Mutational analysis of a minibinder against cytosine deaminase

The target is cytosine deaminase: MDDSKGLALAFEEAKISYDEGGVPIGAALIAADGKVLGRGRNMRVQSSNPILHGETSCLQNAGRLPSSAYKGSTMYTTLSPCDMCTGACILYGIARVVIGENKTFLGGEAYLRQRGVEVVVLDSAECRGLMERFIAEKPEVWNEDIGVEERVYSREGVEAPSV

The starting design is a 78-residue minibinder: GRRAEAIRRLRALLMIAAYNIRQYARQFAFLLRELRENPPGSEEAERARATLRELEEQFRDYMEEFRRELPEKLAAVA

The binder's first helix runs from a helical patch of the target at Ile135 and Ala136, across the Asn102 to Gly107 loop, to Ala110, Tyr111 and Gln114. Its second helix returns from Gln114 toward the target's charged Lys103, Arg128 and Glu132. Throughout, residues numbered above 100 belong to the target and all others to the binder.

All structures and binding effects described here are computed, not measured. Each variant is made from, and compared with, the best design so far, called the baseline.

1. R9E is predicted to be equivalent to the baseline and is not retained. Binder Arg9 only grazes target Ala136, and glutamate makes no lasting contact, so the charge reversal appears to disturb little.

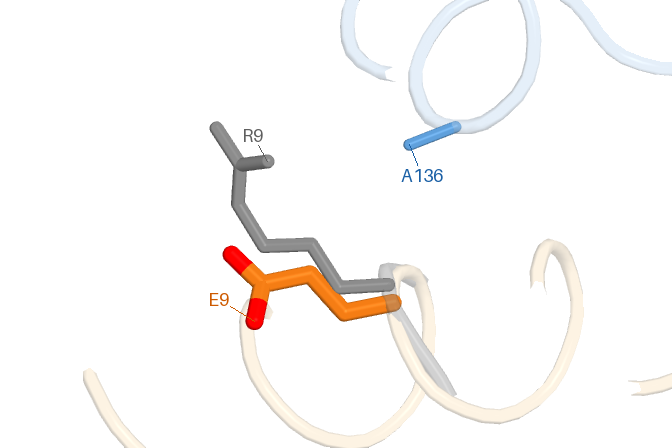
R9E beside target Ala136, with the old side chain in gray, the new one in orange and the target residue in blue. Each close-up shows one of several predicted models, with close polar atoms joined by dashes; some don't hold up in repeat predictions, and the text doesn't count them.

2. R11K is expected to leave binding about the same, and the baseline stands. Both side chains are positive, and neither keeps contact with the target.

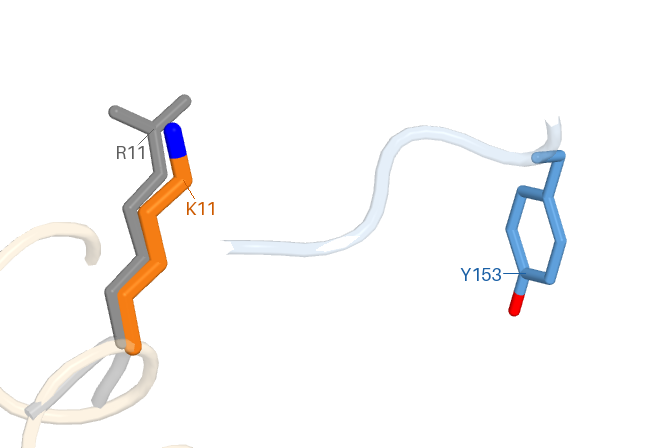
R11K with target Tyr153.

3. I16Q, Y19N and Y24F amount to a predicted downgrade and are discarded. Gln16 still rests against target Thr104 and Ile135, and Phe24 against Leu106. Tyr19, however, lies against Phe105, Ile146 and Val148, whereas Asn19 merely brushes the last two. The Ala12–Ala136, Gln27–Leu106 and Glu65–Lys103 contacts also disappear. Asparagine may be too short, or Gln16 too polar for its surroundings.

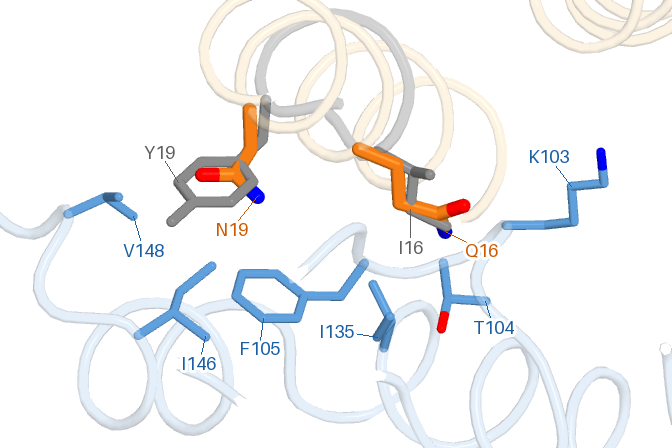
I16Q and Y19N among target Thr104, Phe105, Ile135, Ile146 and Val148.

4. R9E, R11E and Q27S are predicted to be worse than the baseline, which stays. Gln27 packs against target Leu106 and Ala110 and hydrogen-bonds to the backbone of Gly107 and Ala110; serine scarcely reaches them. Neither glutamate engages the target, although Asn20 gains a bond to the Asn102 backbone. The small serine or the added negative charge could be responsible.

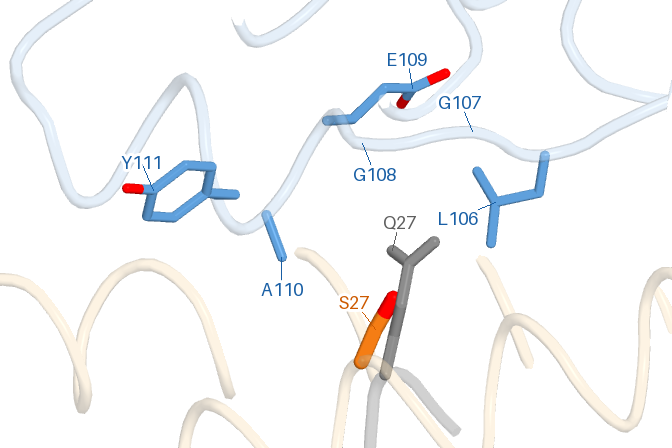
Q27S beside the target segment from Leu106 to Tyr111.

5. Y19Q and Q27D are expected to strengthen binding, and both enter the baseline. Gln19 keeps the tyrosine's contacts with target Phe105 and Ile146 but not Val148. Asp27 retains only the packing against Ala110. The Gln23–Leu106 hydrogen bond, Leu31–Ala110 packing and Glu65–Lys103 salt bridge are also lost. These losses do not explain the gain, but they suggest that the hydrogen bonds of Gln27 are dispensable.

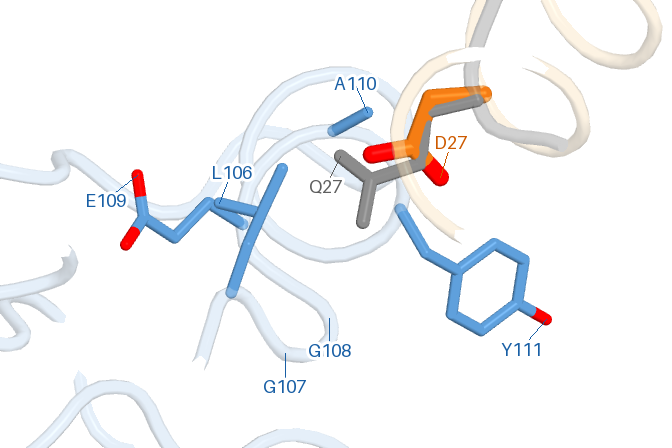
Q27D beside the target segment from Leu106 to Tyr111.

6. Y62F, E69K and L74R constitute a modelled upgrade and are carried forward. Phe62 settles against target Lys103, which Tyr62 only skims in the baseline. Glu69 pairs with Arg128 but lies near the like-charged Glu132; lysine reverses this, pairing with Glu132 while lying near Arg128. Position 74 remains out of contact. Closer packing or altered charge may help, but no mutation is isolated.

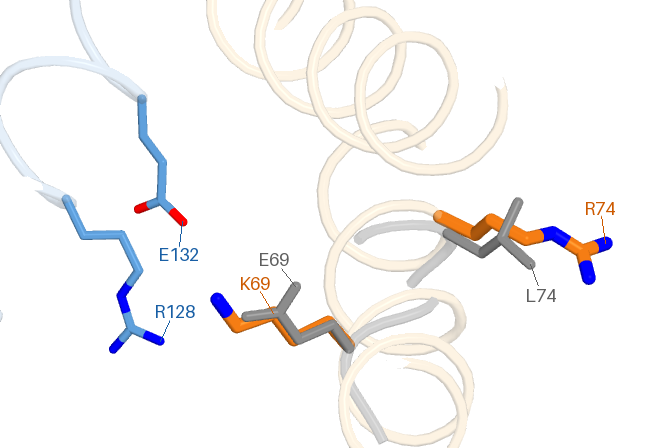
E69K and L74R with target Arg128 and Glu132.

7. R9E, now made in the updated baseline, is computed to be equivalent and is left out. Arginine and glutamate both just brush target Ala136, consistent with a peripheral position.

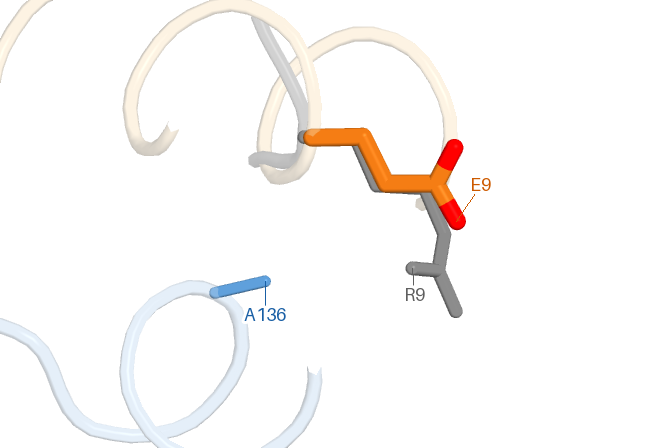
R9E beside target Ala136.

8. E56K is expected to strengthen binding and joins the baseline. Neither residue at this second-helix position has a stable target contact, so contacts cannot account for the result. Longer-range electrostatics or an effect on the binder's own helix is possible.

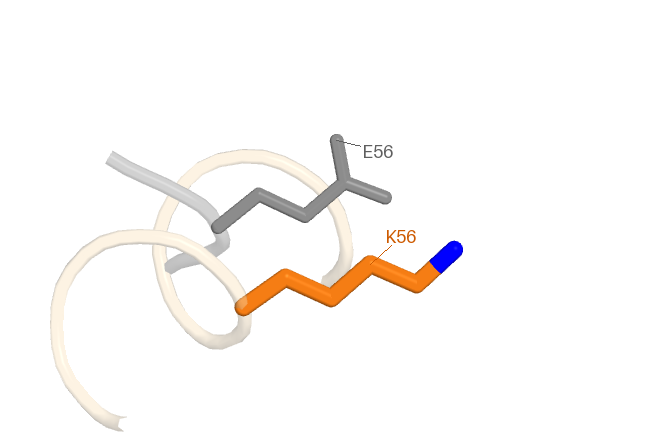
E56K, with no target residue near enough to be drawn.

9. E44P can be regarded as neutral for predicted binding and is not kept. Position 44 hydrogen-bonds to target Gln114 through its backbone, and the bond survives with proline, which probably explains the tolerance.

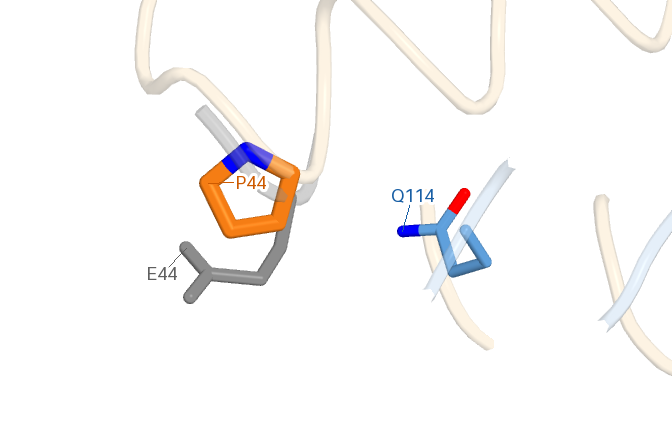
E44P beside target Gln114.

10. R22L, F30E and R47N are modelled as worse than the baseline and are dropped. Phe30 covers target Ala110, Tyr111 and Gln114, whereas glutamate only grazes Gln114. Asn47 exchanges the arginine's packing and hydrogen bond at Gln114 for a bond to the Arg113 backbone. Position 22 makes no contact either way. Glu34, Glu44 and Ala48 also lose their bonds to Gln114, suggesting that this whole end of the interface loosens.

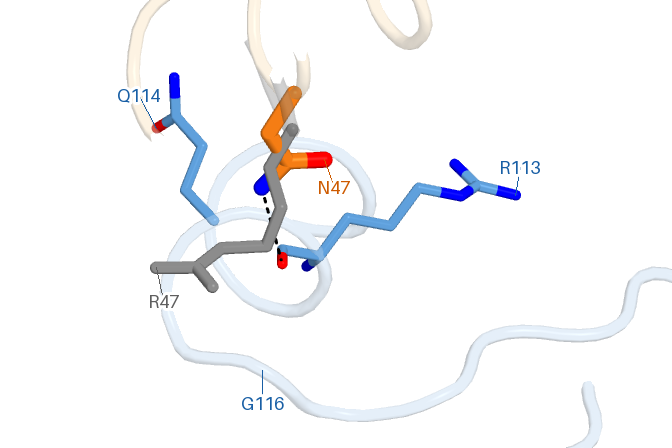
R47N with target Arg113, Gln114 and Gly116.

11. Q19H, N38H and A45S are expected to leave binding essentially unchanged, so the baseline holds. His19 keeps target Phe105 and trades packing against Ile146 for a bond to the Leu106 backbone. Positions 38 and 45 stay clear of the target. A new Arg11–Glu140 salt bridge and a bond from Gln23 to the Gly107 backbone bring no evident net benefit.

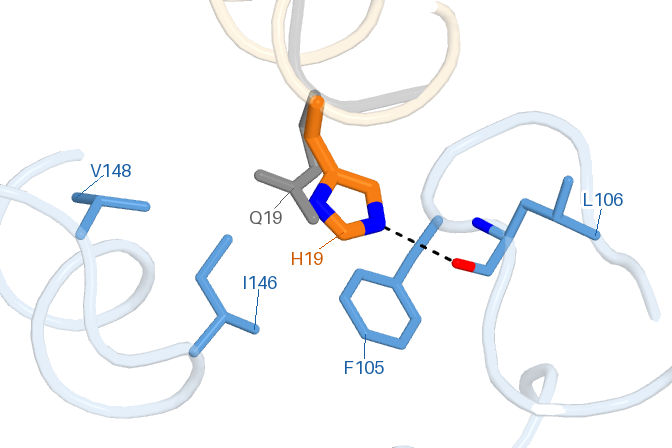
Q19H among target Phe105, Leu106, Ile146 and Val148.

12. E34Q and E65F represent a predicted downgrade and are not adopted. Gln34 still lies against target Gln114 but lacks the glutamate's hydrogen bond. Phe65 replaces a salt bridge to Arg128 with packing against Lys103 and Arg128. The Arg8–Ala136 and Gln19–Phe105 contacts and a Glu54–Arg113 salt bridge also vanish. One or both carboxylates probably suit these polar partners better than neutral side chains do.

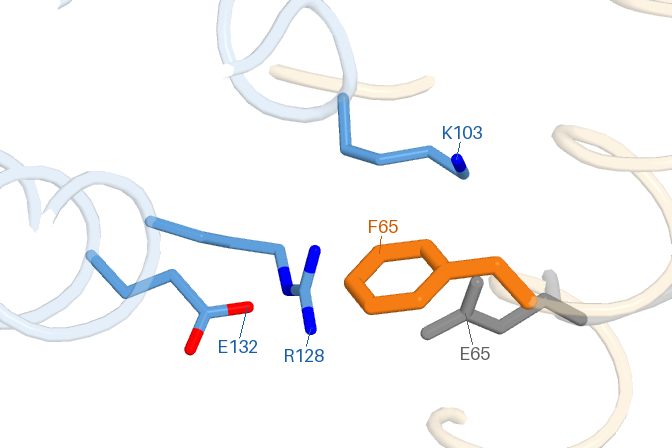
E65F with target Lys103, Arg128 and Glu132.

13. N20H and L55M are predicted to match the baseline, which is kept. Asn20 bonds to the backbone of target Lys103 and Leu106 and touches Phe105; the larger histidine bonds to the Asn102 backbone and lies along Lys103 to Leu106. Either residue at 55 hardly reaches Leu106. Gln19 and Gln23 gain loop contacts, perhaps offset by the loss of Gln19–Ile146, Phe30–Ala110 and Phe62–Lys103 packing.

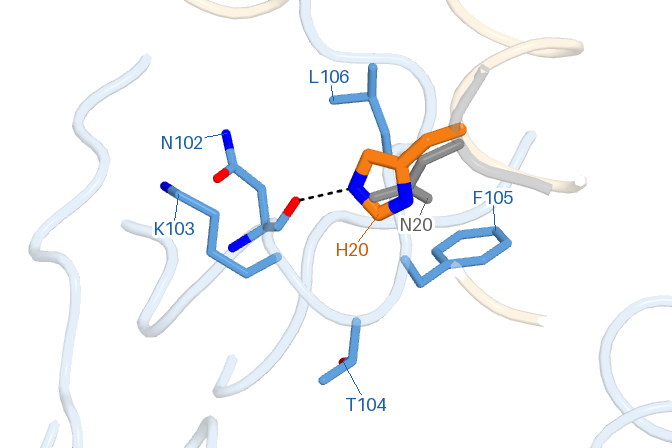
N20H along the target loop from Asn102 to Leu106.

14. I16L and F30L are expected to weaken binding greatly and are rejected. Leu16 keeps target Thr104 but loses Ile135, while Leu30 keeps Tyr111 but loses Ala110 and Gln114. Arg8 and Ala12 also come away from the Ile135 and Ala136 patch, although Gln23 gains contact with Gly107. Both replacements are hydrophobic, so shape seems to matter at one or both positions.

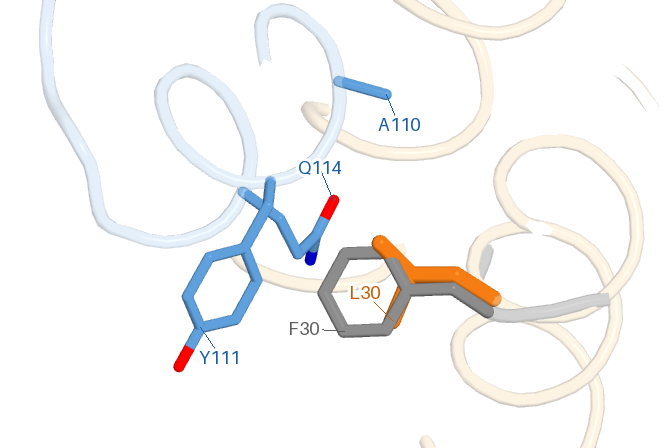
F30L with target Ala110, Tyr111 and Gln114.

15. E43P, F62Y and V77A make a computed downgrade, leaving the baseline in place. Tyr62 meets target Lys103 as Phe62 does, positions 43 and 77 remain out of contact, and Arg8 loses Ala136. The contacts explain little; the restored hydroxyl or changes within the second helix may contribute.

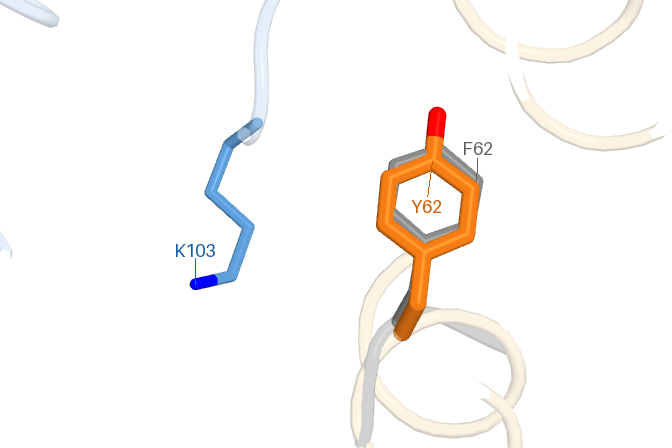
F62Y beside target Lys103.

16. Q23N is modelled as equivalent to the baseline and is not retained. The shorter amide stays against target Leu106 and adds a bond to its backbone, while Gln19 loses Phe105. The two changes may cancel.

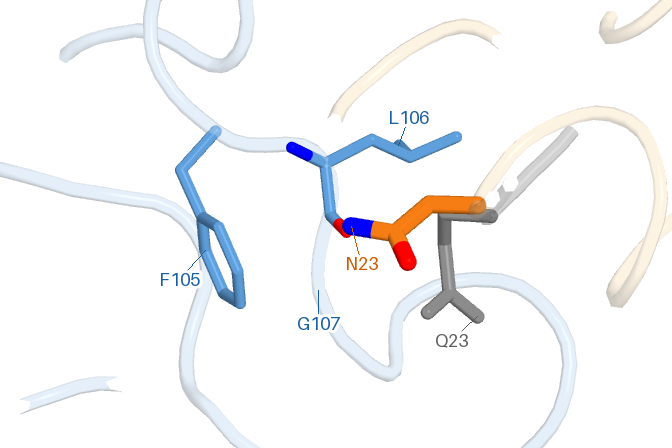
Q23N with target Phe105, Leu106 and Gly107.

17. Q58S is expected to leave binding about the same, and Gln58 stays. Serine loses the hydrogen bond to target Asn102 and forms no lasting replacement, suggesting that this bond contributes little.

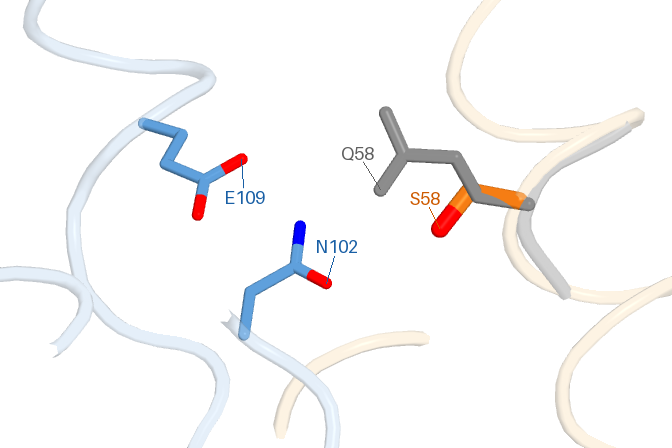
Q58S with target Asn102 and Glu109.

The best design is variant 8, which carries Y19Q, Q27D, E56K, Y62F, E69K and L74R. It is predicted to bind far better than the starting design, and its interface is modelled with confidence.

Its sequence is: GRRAEAIRRLRALLMIAAQNIRQYARDFAFLLRELRENPPGSEEAERARATLRELKEQFRDFMEEFRRKLPEKRAAVA

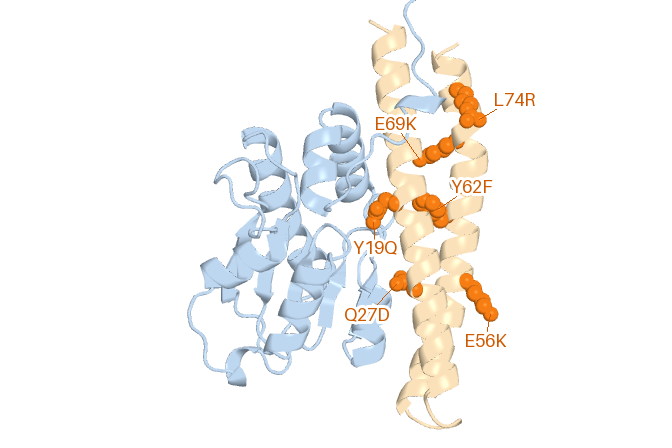
The final complex, with the target in pale blue, the binder in pale orange and side chains that differ from the start as orange spheres.

The predictions favor a binder with closely fitted hydrophobic side chains on either side of the target's Asn102 to Gly107 loop. Branched Ile16 and small Ala12 meet the Ile135 patch, while aromatic Phe30 covers Ala110, Tyr111 and Gln114. Glu34, Arg47 and the backbone at 44 and 48 surround Gln114 with hydrogen bonds, and acidic Glu54 and Glu65 pair with Arg113 and Arg128. Along the loop, several polar residues are tolerated: glutamine or histidine at 19, asparagine or histidine at 20, and either amide at 23.

Predicted gains come from Gln19 with Asp27, from Phe62 with Lys69 and Arg74, and from Lys56, the only favorable mutation tested alone. The predictions argue against replacing Ile16 or Phe30, even with leucine, against shortening Arg47, and against neutralizing Glu34 and Glu65. Asn19 and Ser27 also merit caution, although each of these warnings rests on variants with several mutations.